# Nanobody design against a DUF3846 domain-containing protein

The target is a bacterial DUF3846 domain-containing protein, possibly a single domain of it, and the binder is a 116-residue nanobody.

Target sequence: MKAILINADERKITAVDAGDPNKSLERLRELIGCEWVQPVVIGENLTLWLDEEGRLKLPKAGFNLKDIPTDFVGNGVLLGGDADQVKPCHVPADIVAMGVKWLAPGEVTPPGRPEIHFI

Starting nanobody: EVQLVESGGGQVETGGSLRLSCQASGSTSRIFRMAWFRQRPGKEREFVATIIFIDNSTTYGSSVKGRFTISRDNAKSTVYLQMNSLKPEDTAVYYCYANWGLDRSWGQGTQVTVSS

Modelled complex:
Amino acid sequence: MKAILINADERKITAVDAGDPNKSLERLRELIGCEWVQPVVIGENLTLWLDEEGRLKLPKAGFNLKDIPTDFVGNGVLLGGDADQVKPCHVPADIVAMGVKWLAPGEVTPPGRPEIHFI
Amino acid sequence: EVQLVESGGGQVETGGSLRLSCQASGSTSRIFRMAWFRQRPGKEREFVATIIFIDNSTTYGSSVKGRFTISRDNAKSTVYLQMNSLKPEDTAVYYCYANWGLDRSWGQGTQVTVSS
């Protein structure tokens, strides 16, 4: 299943294999480098997967997406579908790259709400 | 917006059982994960159990693993916490939690008291 990896540490955007749609959580944890992932729907059939605890791990590199007012922490994975069902990403990596602004550690906005830890 | 209402708390003897319920309402189709947390008197809120909606996978805190079970109904808007073999250290306010996008919702909590 095609996905786009937004690698904030390396400042690279690459097409990657997200594996079997029915086992996507395990692959997402590996690609993002975290135990807990969360989906953010950013468009029709376009969902950004992130470290759910990313803001607890600041300072850390991140990115912003054009027309999305929220800064994102760490690596992100773009897939199609939504929070209930993952689908292949329909957006090419070069198009994703046009919309990405890289953020250095220290540039990501601090959390505005109390954060929680799983385990 | 997602609202959460817990129920099923109460007083029970050591070794007893309780079943907590959490009913979600509002934009429930946006929910990705639900969880139970608890807060013992004078302590920070701590993780108890979670269920991920996409594959129904579950994870438990080490102090409750093997005794507590999180589950969810077929309508997918209510989760349960079955608590067996209760101990006095399980006495706490139990909170339901939901993750939906970048937003999070908490219930108001339900008291569980385990007497010696």

The site on the target includes helix residue L25, the W36–V40 stretch running from a loop into a strand, and strand residue W49. Loops add E52, T70, A83–V86 and E115–F118, giving a mix of hydrophobic and acidic surfaces.

Residues are numbered sequentially along each chain, with no antibody numbering scheme. All structures and binding effects here are computed, not measured.

## 1. A35→S and I54→F

The first variant mutates A35 in CDR1 and I54 in CDR2. The starting parent sequence has no reliable placement on the target, so neither residue has known contacts. The predicted outcome of A35→S with I54→F is a less stable complex. The variant cannot be placed either, leaving no structural explanation.

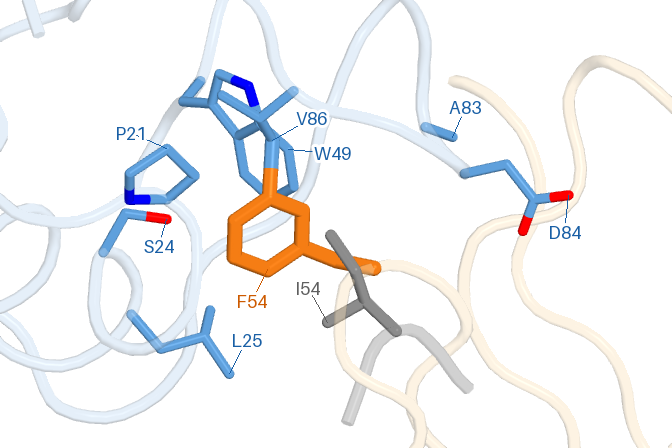
I54→F near target L25, W49 and D84, with the old side chain gray, the new one orange and target residues blue. Each close-up shows one of several predicted models, with close polar atoms joined by dashes; the text counts only contacts that most of the models share.

## 2. Y97→R and G101→L

Both mutations fall in CDR3, where the contacts are still undefined. Introducing Y97→R and G101→L decreases predicted affinity. The binding geometry remains uncertain, and the starting design stays the parent sequence.

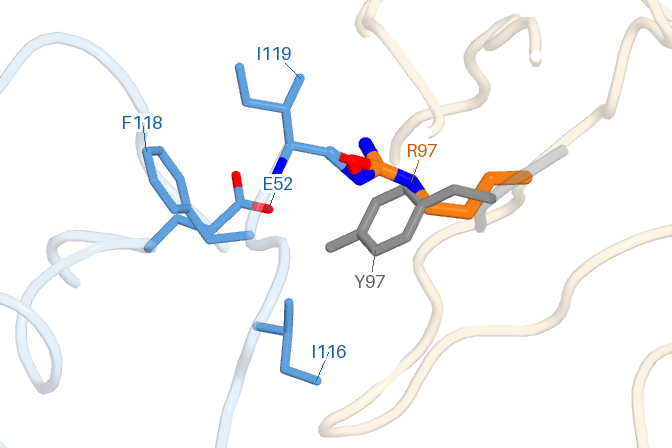
Y97→R with target E52, I116 and F118.

## 3. R30→G and N99→L

R30→G removes a charged side chain from CDR1, and N99→L makes a polar CDR3 position hydrophobic. Neither original residue has assignable contacts. In this mutant, predicted target binding is greatly enhanced, and it becomes the parent sequence.

A defined complex now emerges: L99 rests against target Q38 and E52, while G30 makes no consistent contact. Leucine may suit the aliphatic stems of those two polar residues, but removing the arginine could also contribute.

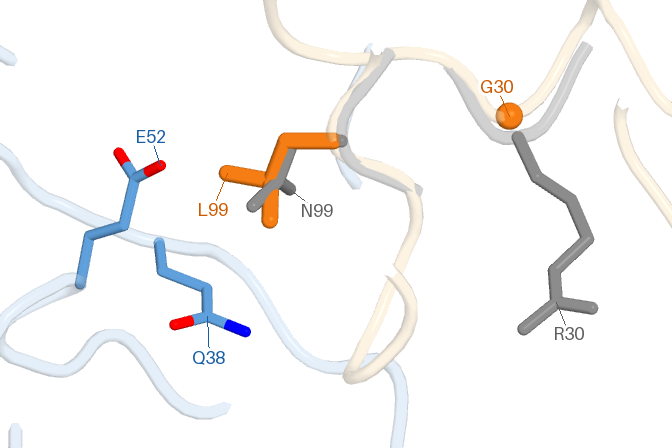
N99→L and R30→G, shown with target Q38 and E52.

## 4. R33→I and D55→M

R33 in CDR1 lies against target W36 and forms a salt bridge with E52, while D55 in CDR2 only grazes target L25. If the binder takes on R33→I and D55→M, its engagement is expected to be severely impaired. The variant has no dependable binding mode. Losing the charge pair is a plausible cause, though the methionine's effect cannot be separated.

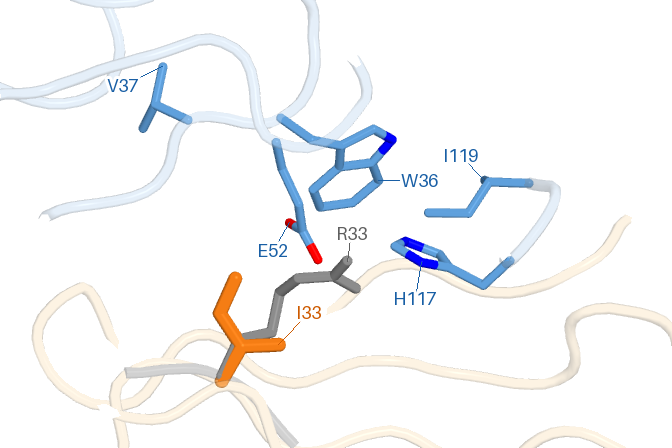
R33→I laid onto the parent sequence's pose, near target W36, V37 and E52.

## 5. S29→Y and L99→M

S29 in CDR1 just reaches target D84, and L99 sits against target Q38 and E52. S29→Y with L99→M gives a much worse predicted binder, with no settled position on the target. Tyrosine may be too large for the interface edge, or flexible methionine may fit less well than branched leucine.

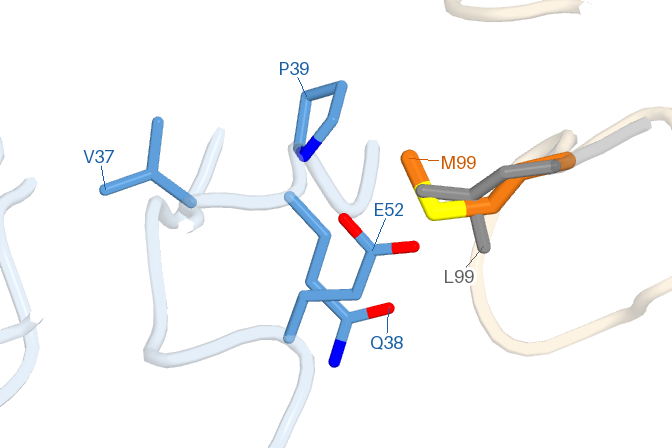
L99→M beside target Q38, P39 and E52.

## 6. W100→K

This mutation puts lysine in place of a CDR3 tryptophan that has no persistent target contact. The predicted outcome of W100→K is strong stabilization of the complex, and the mutation is carried forward.

K100 has no persistent contact either, but binder R104 gains a salt bridge with target E115. The benefit therefore looks indirect: removing a bulky ring may let CDR3 settle differently, and a positive charge may complement the acidic site.

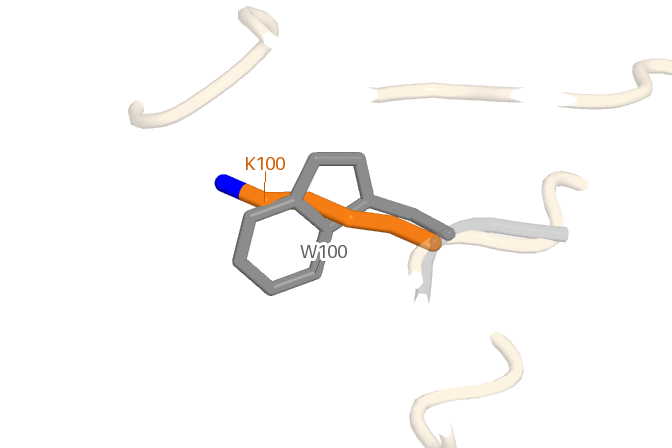
W100→K, with no target residue close enough to be drawn.

## 7. R33→V and D55→I

R33 now contacts target W36 and F118 while pairing with E52, and D55 still brushes target L25. Introducing R33→V and D55→I sharply decreases predicted affinity, and no reliable complex forms in the model. As in variant 4, a short hydrophobic residue at position 33 offers neither arginine's reach nor its charge. That may explain both losses, although both variants also remove D55.

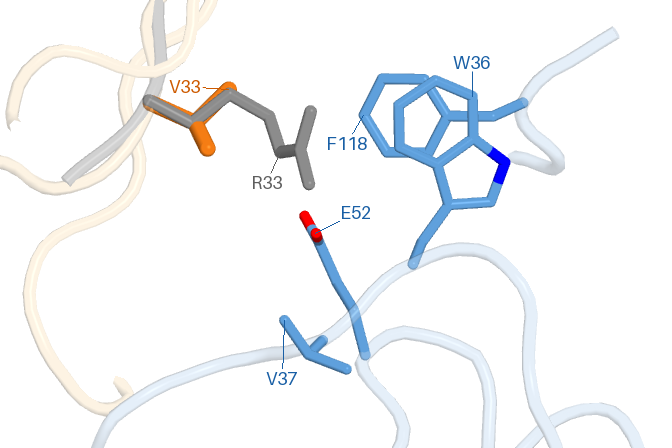
R33→V overlaid on the parent sequence's pose, with target W36, E52 and F118.

## 8. T50→F

T50 in CDR2 sits against target W36, and T50→F puts an aromatic ring there. The mutant's computed binding is greatly diminished.

F50 still contacts the tryptophan, but binder R33 loses its own packing against it and gains a hydrogen bond to the target V37 backbone. The larger ring probably displaces the arginine from a surface that threonine can share.

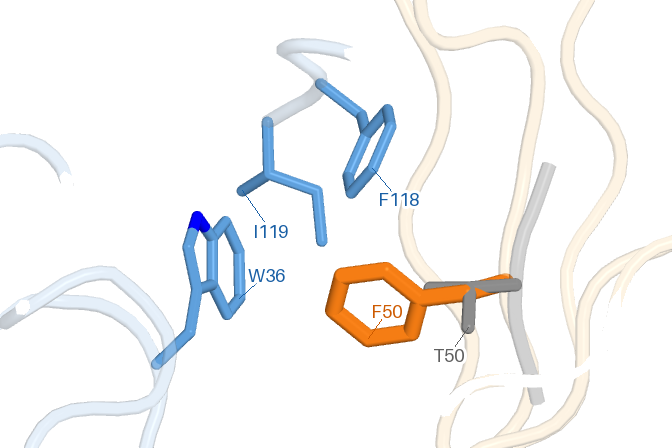
T50→F next to target W36 and F118.

## 9. R104→V

R104 in CDR3 hydrogen-bonds to the backbone of target E52 and forms a salt bridge with E115. If the binder takes on R104→V, its engagement is predicted to be badly impaired. V104 makes no lasting contact, presumably because valine is short and has no polar group to replace either interaction.

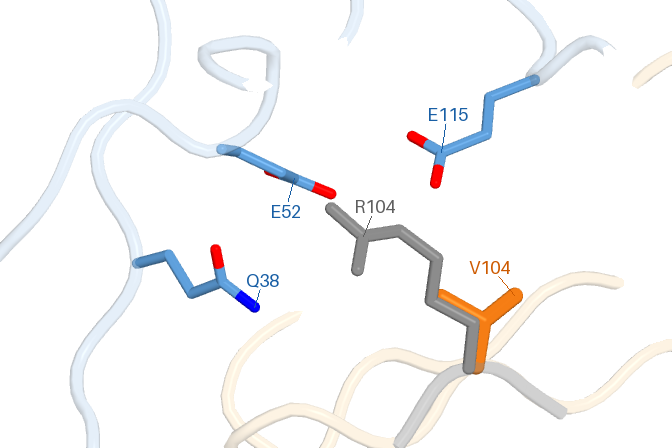
R104→V with target Q38, E52 and E115.

## 10. I54→Y and G101→W

I54 contacts target L25 and D84, while the backbone of G101 hydrogen-bonds to target Q38. I54→Y with G101→W makes a far worse binder in the prediction, and its placement is uncertain. Either large ring could crowd the interface, and replacing glycine may also disfavor the backbone shape that presents the hydrogen bond.

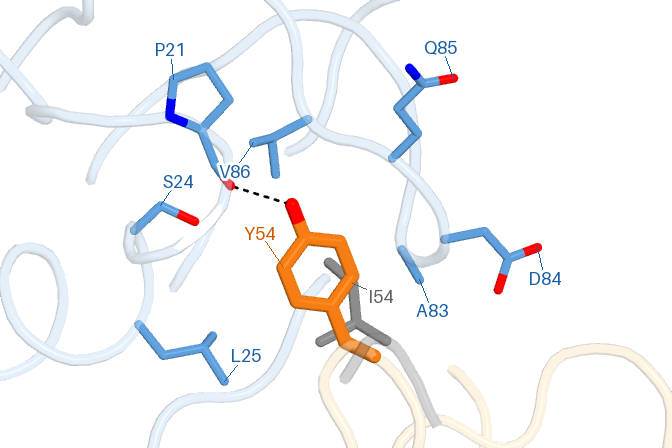
I54→Y among target L25, D84 and V86.

## 11. L102→K

L102 in CDR3 nestles against target V40 and T70. The computed outcome of L102→K is a markedly destabilized complex.

K102 keeps the contact with target V40 and hydrogen-bonds to T70, so the contacts alone do not explain the size of the loss. One hydrogen bond may not repay the cost of partly burying a charge beside valine.

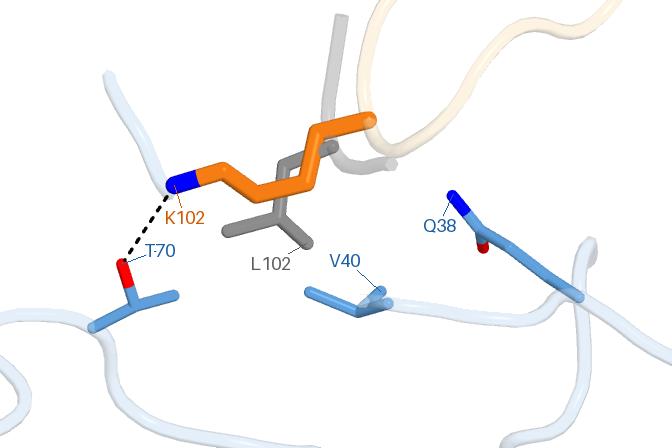
L102→K near target Q38, V40 and T70.

## 12. Y97→R and L102→R

Y97 hydrogen-bonds to target E52 and leans on F118, while L102 covers target V40 and T70. Introducing Y97→R and L102→R greatly lowers modelled affinity and leaves no trustworthy pose. Positive charge apparently does not help everywhere on this acidic site, perhaps because here it replaces useful aromatic and aliphatic packing.

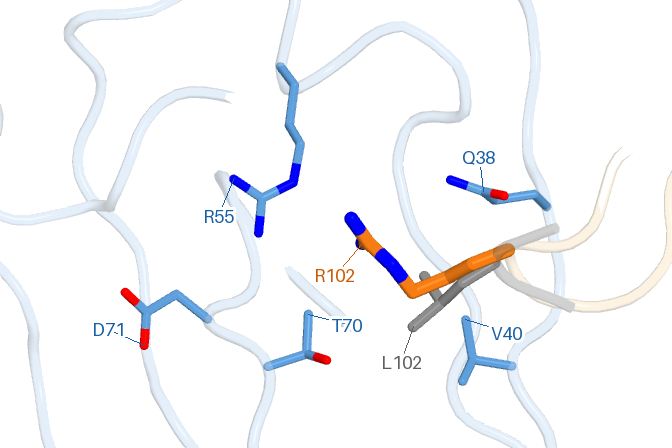
L102→R with target V40, R55, T70 and D71.

## 13. D55→Q and Y97→F

D55→Q lengthens and neutralizes a residue that skims target L25. Y97→F keeps the ring that meets target F118 but removes the hydroxyl bonded to E52. Predicted binding of this mutant is much diminished.

Q55 contacts target L25 and hydrogen-bonds to the backbone of target N22. F97 retains its aromatic contact without the hydrogen bond, and binder L99 loses its packing against target Q38. The CDR3 losses seem to outweigh the CDR2 gains, though neither mutation is tested alone.

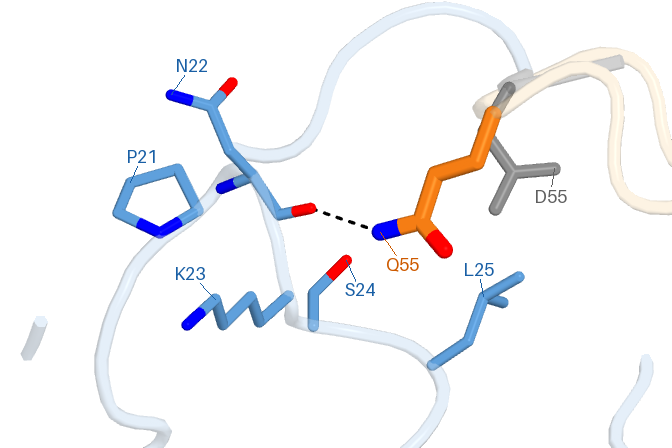
D55→Q beside target N22 and L25.

## 14. F32→R and Y97→F

F32 in CDR1 occupies a hydrophobic patch formed by target L25, V37, P39 and W49, and Y97 engages target E52 and F118. If the binder takes on F32→R and Y97→F, its engagement is expected to suffer heavily. The variant cannot be placed with confidence. Arginine is probably a poor match for that patch, and the tyrosine hydroxyl is missing again.

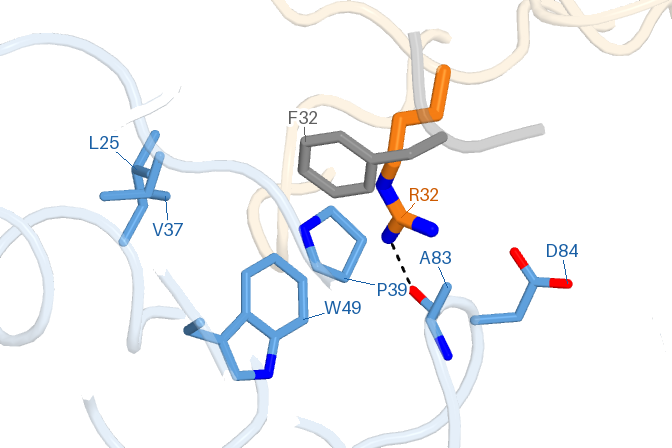
F32→R among target L25, V37, P39 and W49.

## 15. L99→V and L102→A

Two CDR3 leucines are shortened: L99, which meets target Q38 and E52, and L102, which meets target V40 and T70. L99→V with L102→A yields a much poorer predicted binder without a defined binding mode. Both replacements are nonpolar, suggesting that reach or shape matters at one or both positions.

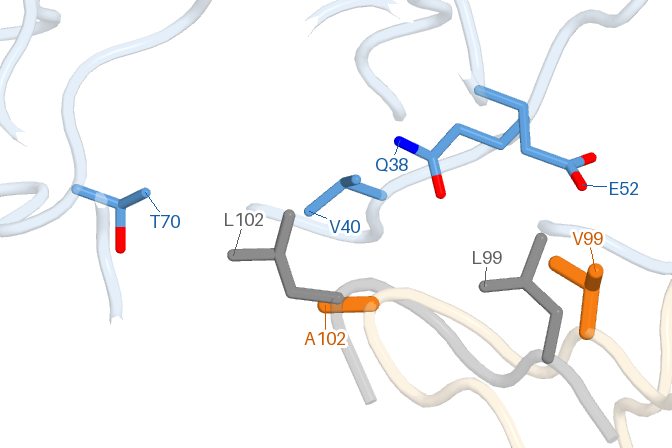
L99→V and L102→A with target Q38, V40, E52 and T70.

## 16. R104→Q

Neutral, polar glutamine replaces the arginine that engages target E115 and the E52 backbone. The predicted outcome of R104→Q is a destabilized complex.

Q104 makes only glancing contact with target E52 and R113. The penalty is smaller than with valine, so length and polarity may help somewhat, but neither substitute reproduces arginine's interactions.

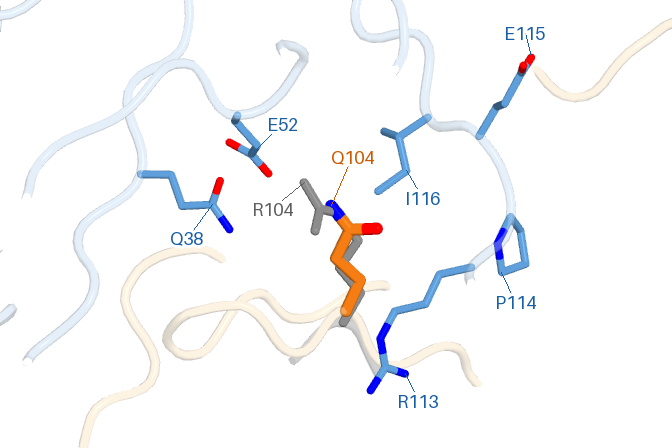
R104→Q near target E52, R113 and E115.

## 17. I52→V and I54→L

Both CDR2 isoleucines contact target L25, and I54 also meets target D84. Introducing I52→V and I54→L increases predicted affinity, and both mutations enter the parent sequence.

V52 only brushes target L25, whereas L54 keeps both earlier contacts and adds target V86. Binder R33 gains packing against target E52 and a hydrogen bond to the V37 backbone. Modest reshaping may seat the loops better, though the gain belongs to the pair.

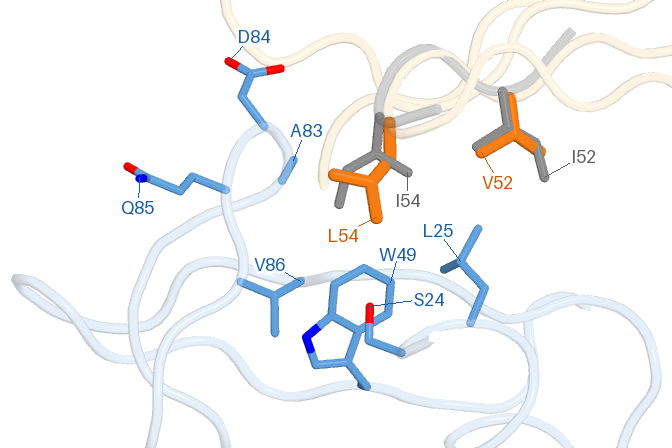
I54→L and I52→V with target L25, D84 and V86.

## 18. F32→N and G101→R

F32 now touches target A83 as well as L25, V37, P39 and W49, and G101 keeps its backbone hydrogen bond to target Q38. In the F32→N, G101→R mutant, computed binding is greatly diminished, and no reliable pose remains. Asparagine probably covers the hydrophobic patch poorly, and arginine may crowd or distort CDR3.

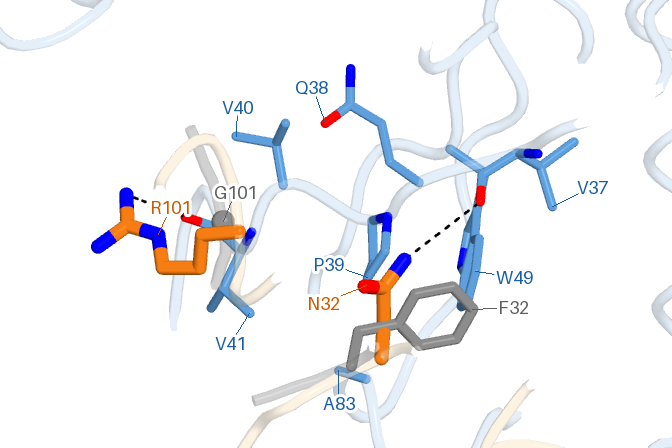
F32→N and G101→R near target V37, Q38, P39 and W49.

## The final design and what the target wants

The best design is variant 17, carrying R30→G, I52→V, I54→L, N99→L and W100→K. It is predicted to bind far better than the start, with a confidently modelled interface.

Final nanobody: EVQLVESGGGQVETGGSLRLSCQASGSTSGIFRMAWFRQRPGKEREFVATIVFLDNSTTYGSSVKGRFTISRDNAKSTVYLQMNSLKPEDTAVYYCYALKGLDRSWGQGTQVTVSS

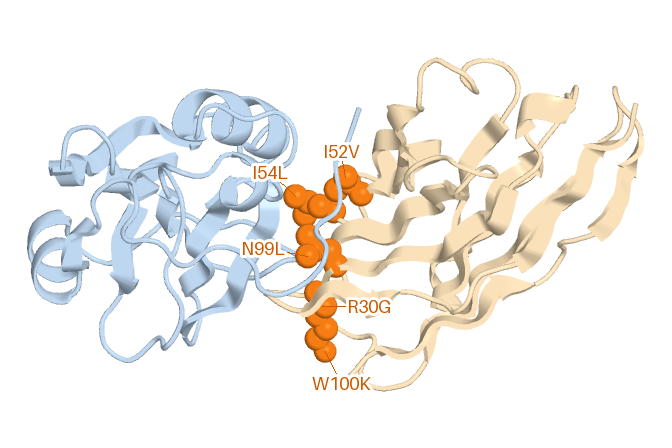
The whole final complex, with the target pale blue, the binder pale orange and side chains that differ from the start as orange spheres.

In CDR1, the predictions favor aromatic F32 on the target's hydrophobic patch around L25 and W49. Beside it, long, cationic R33 spans target W36 and F118 and pairs with E52. In CDR2, they favor aliphatic V52 and L54 together, with small T50 beside target W36, which binder T59 also contacts. Binder framework residues F37 and F47 cover target F118, with F37 also reaching target I116.

In CDR3, they favor tyrosine at 97 to hydrogen-bond with target E52, leucines at 99 and 102 for packing, and glycine at 101 for its backbone bond to target Q38. Lysine is preferred to tryptophan at 100 despite lacking a steady contact. Position 104 favors arginine, whose salt bridge in the final complex is with target E52 rather than E115.

The clearest predicted liabilities are a bulky ring at 50, lysine at 102 and loss of arginine at 104. Paired mutations also argue, less directly, against polar residues at 32, short hydrophobic ones at 33, large ones at 101 and removal of the hydroxyl at 97.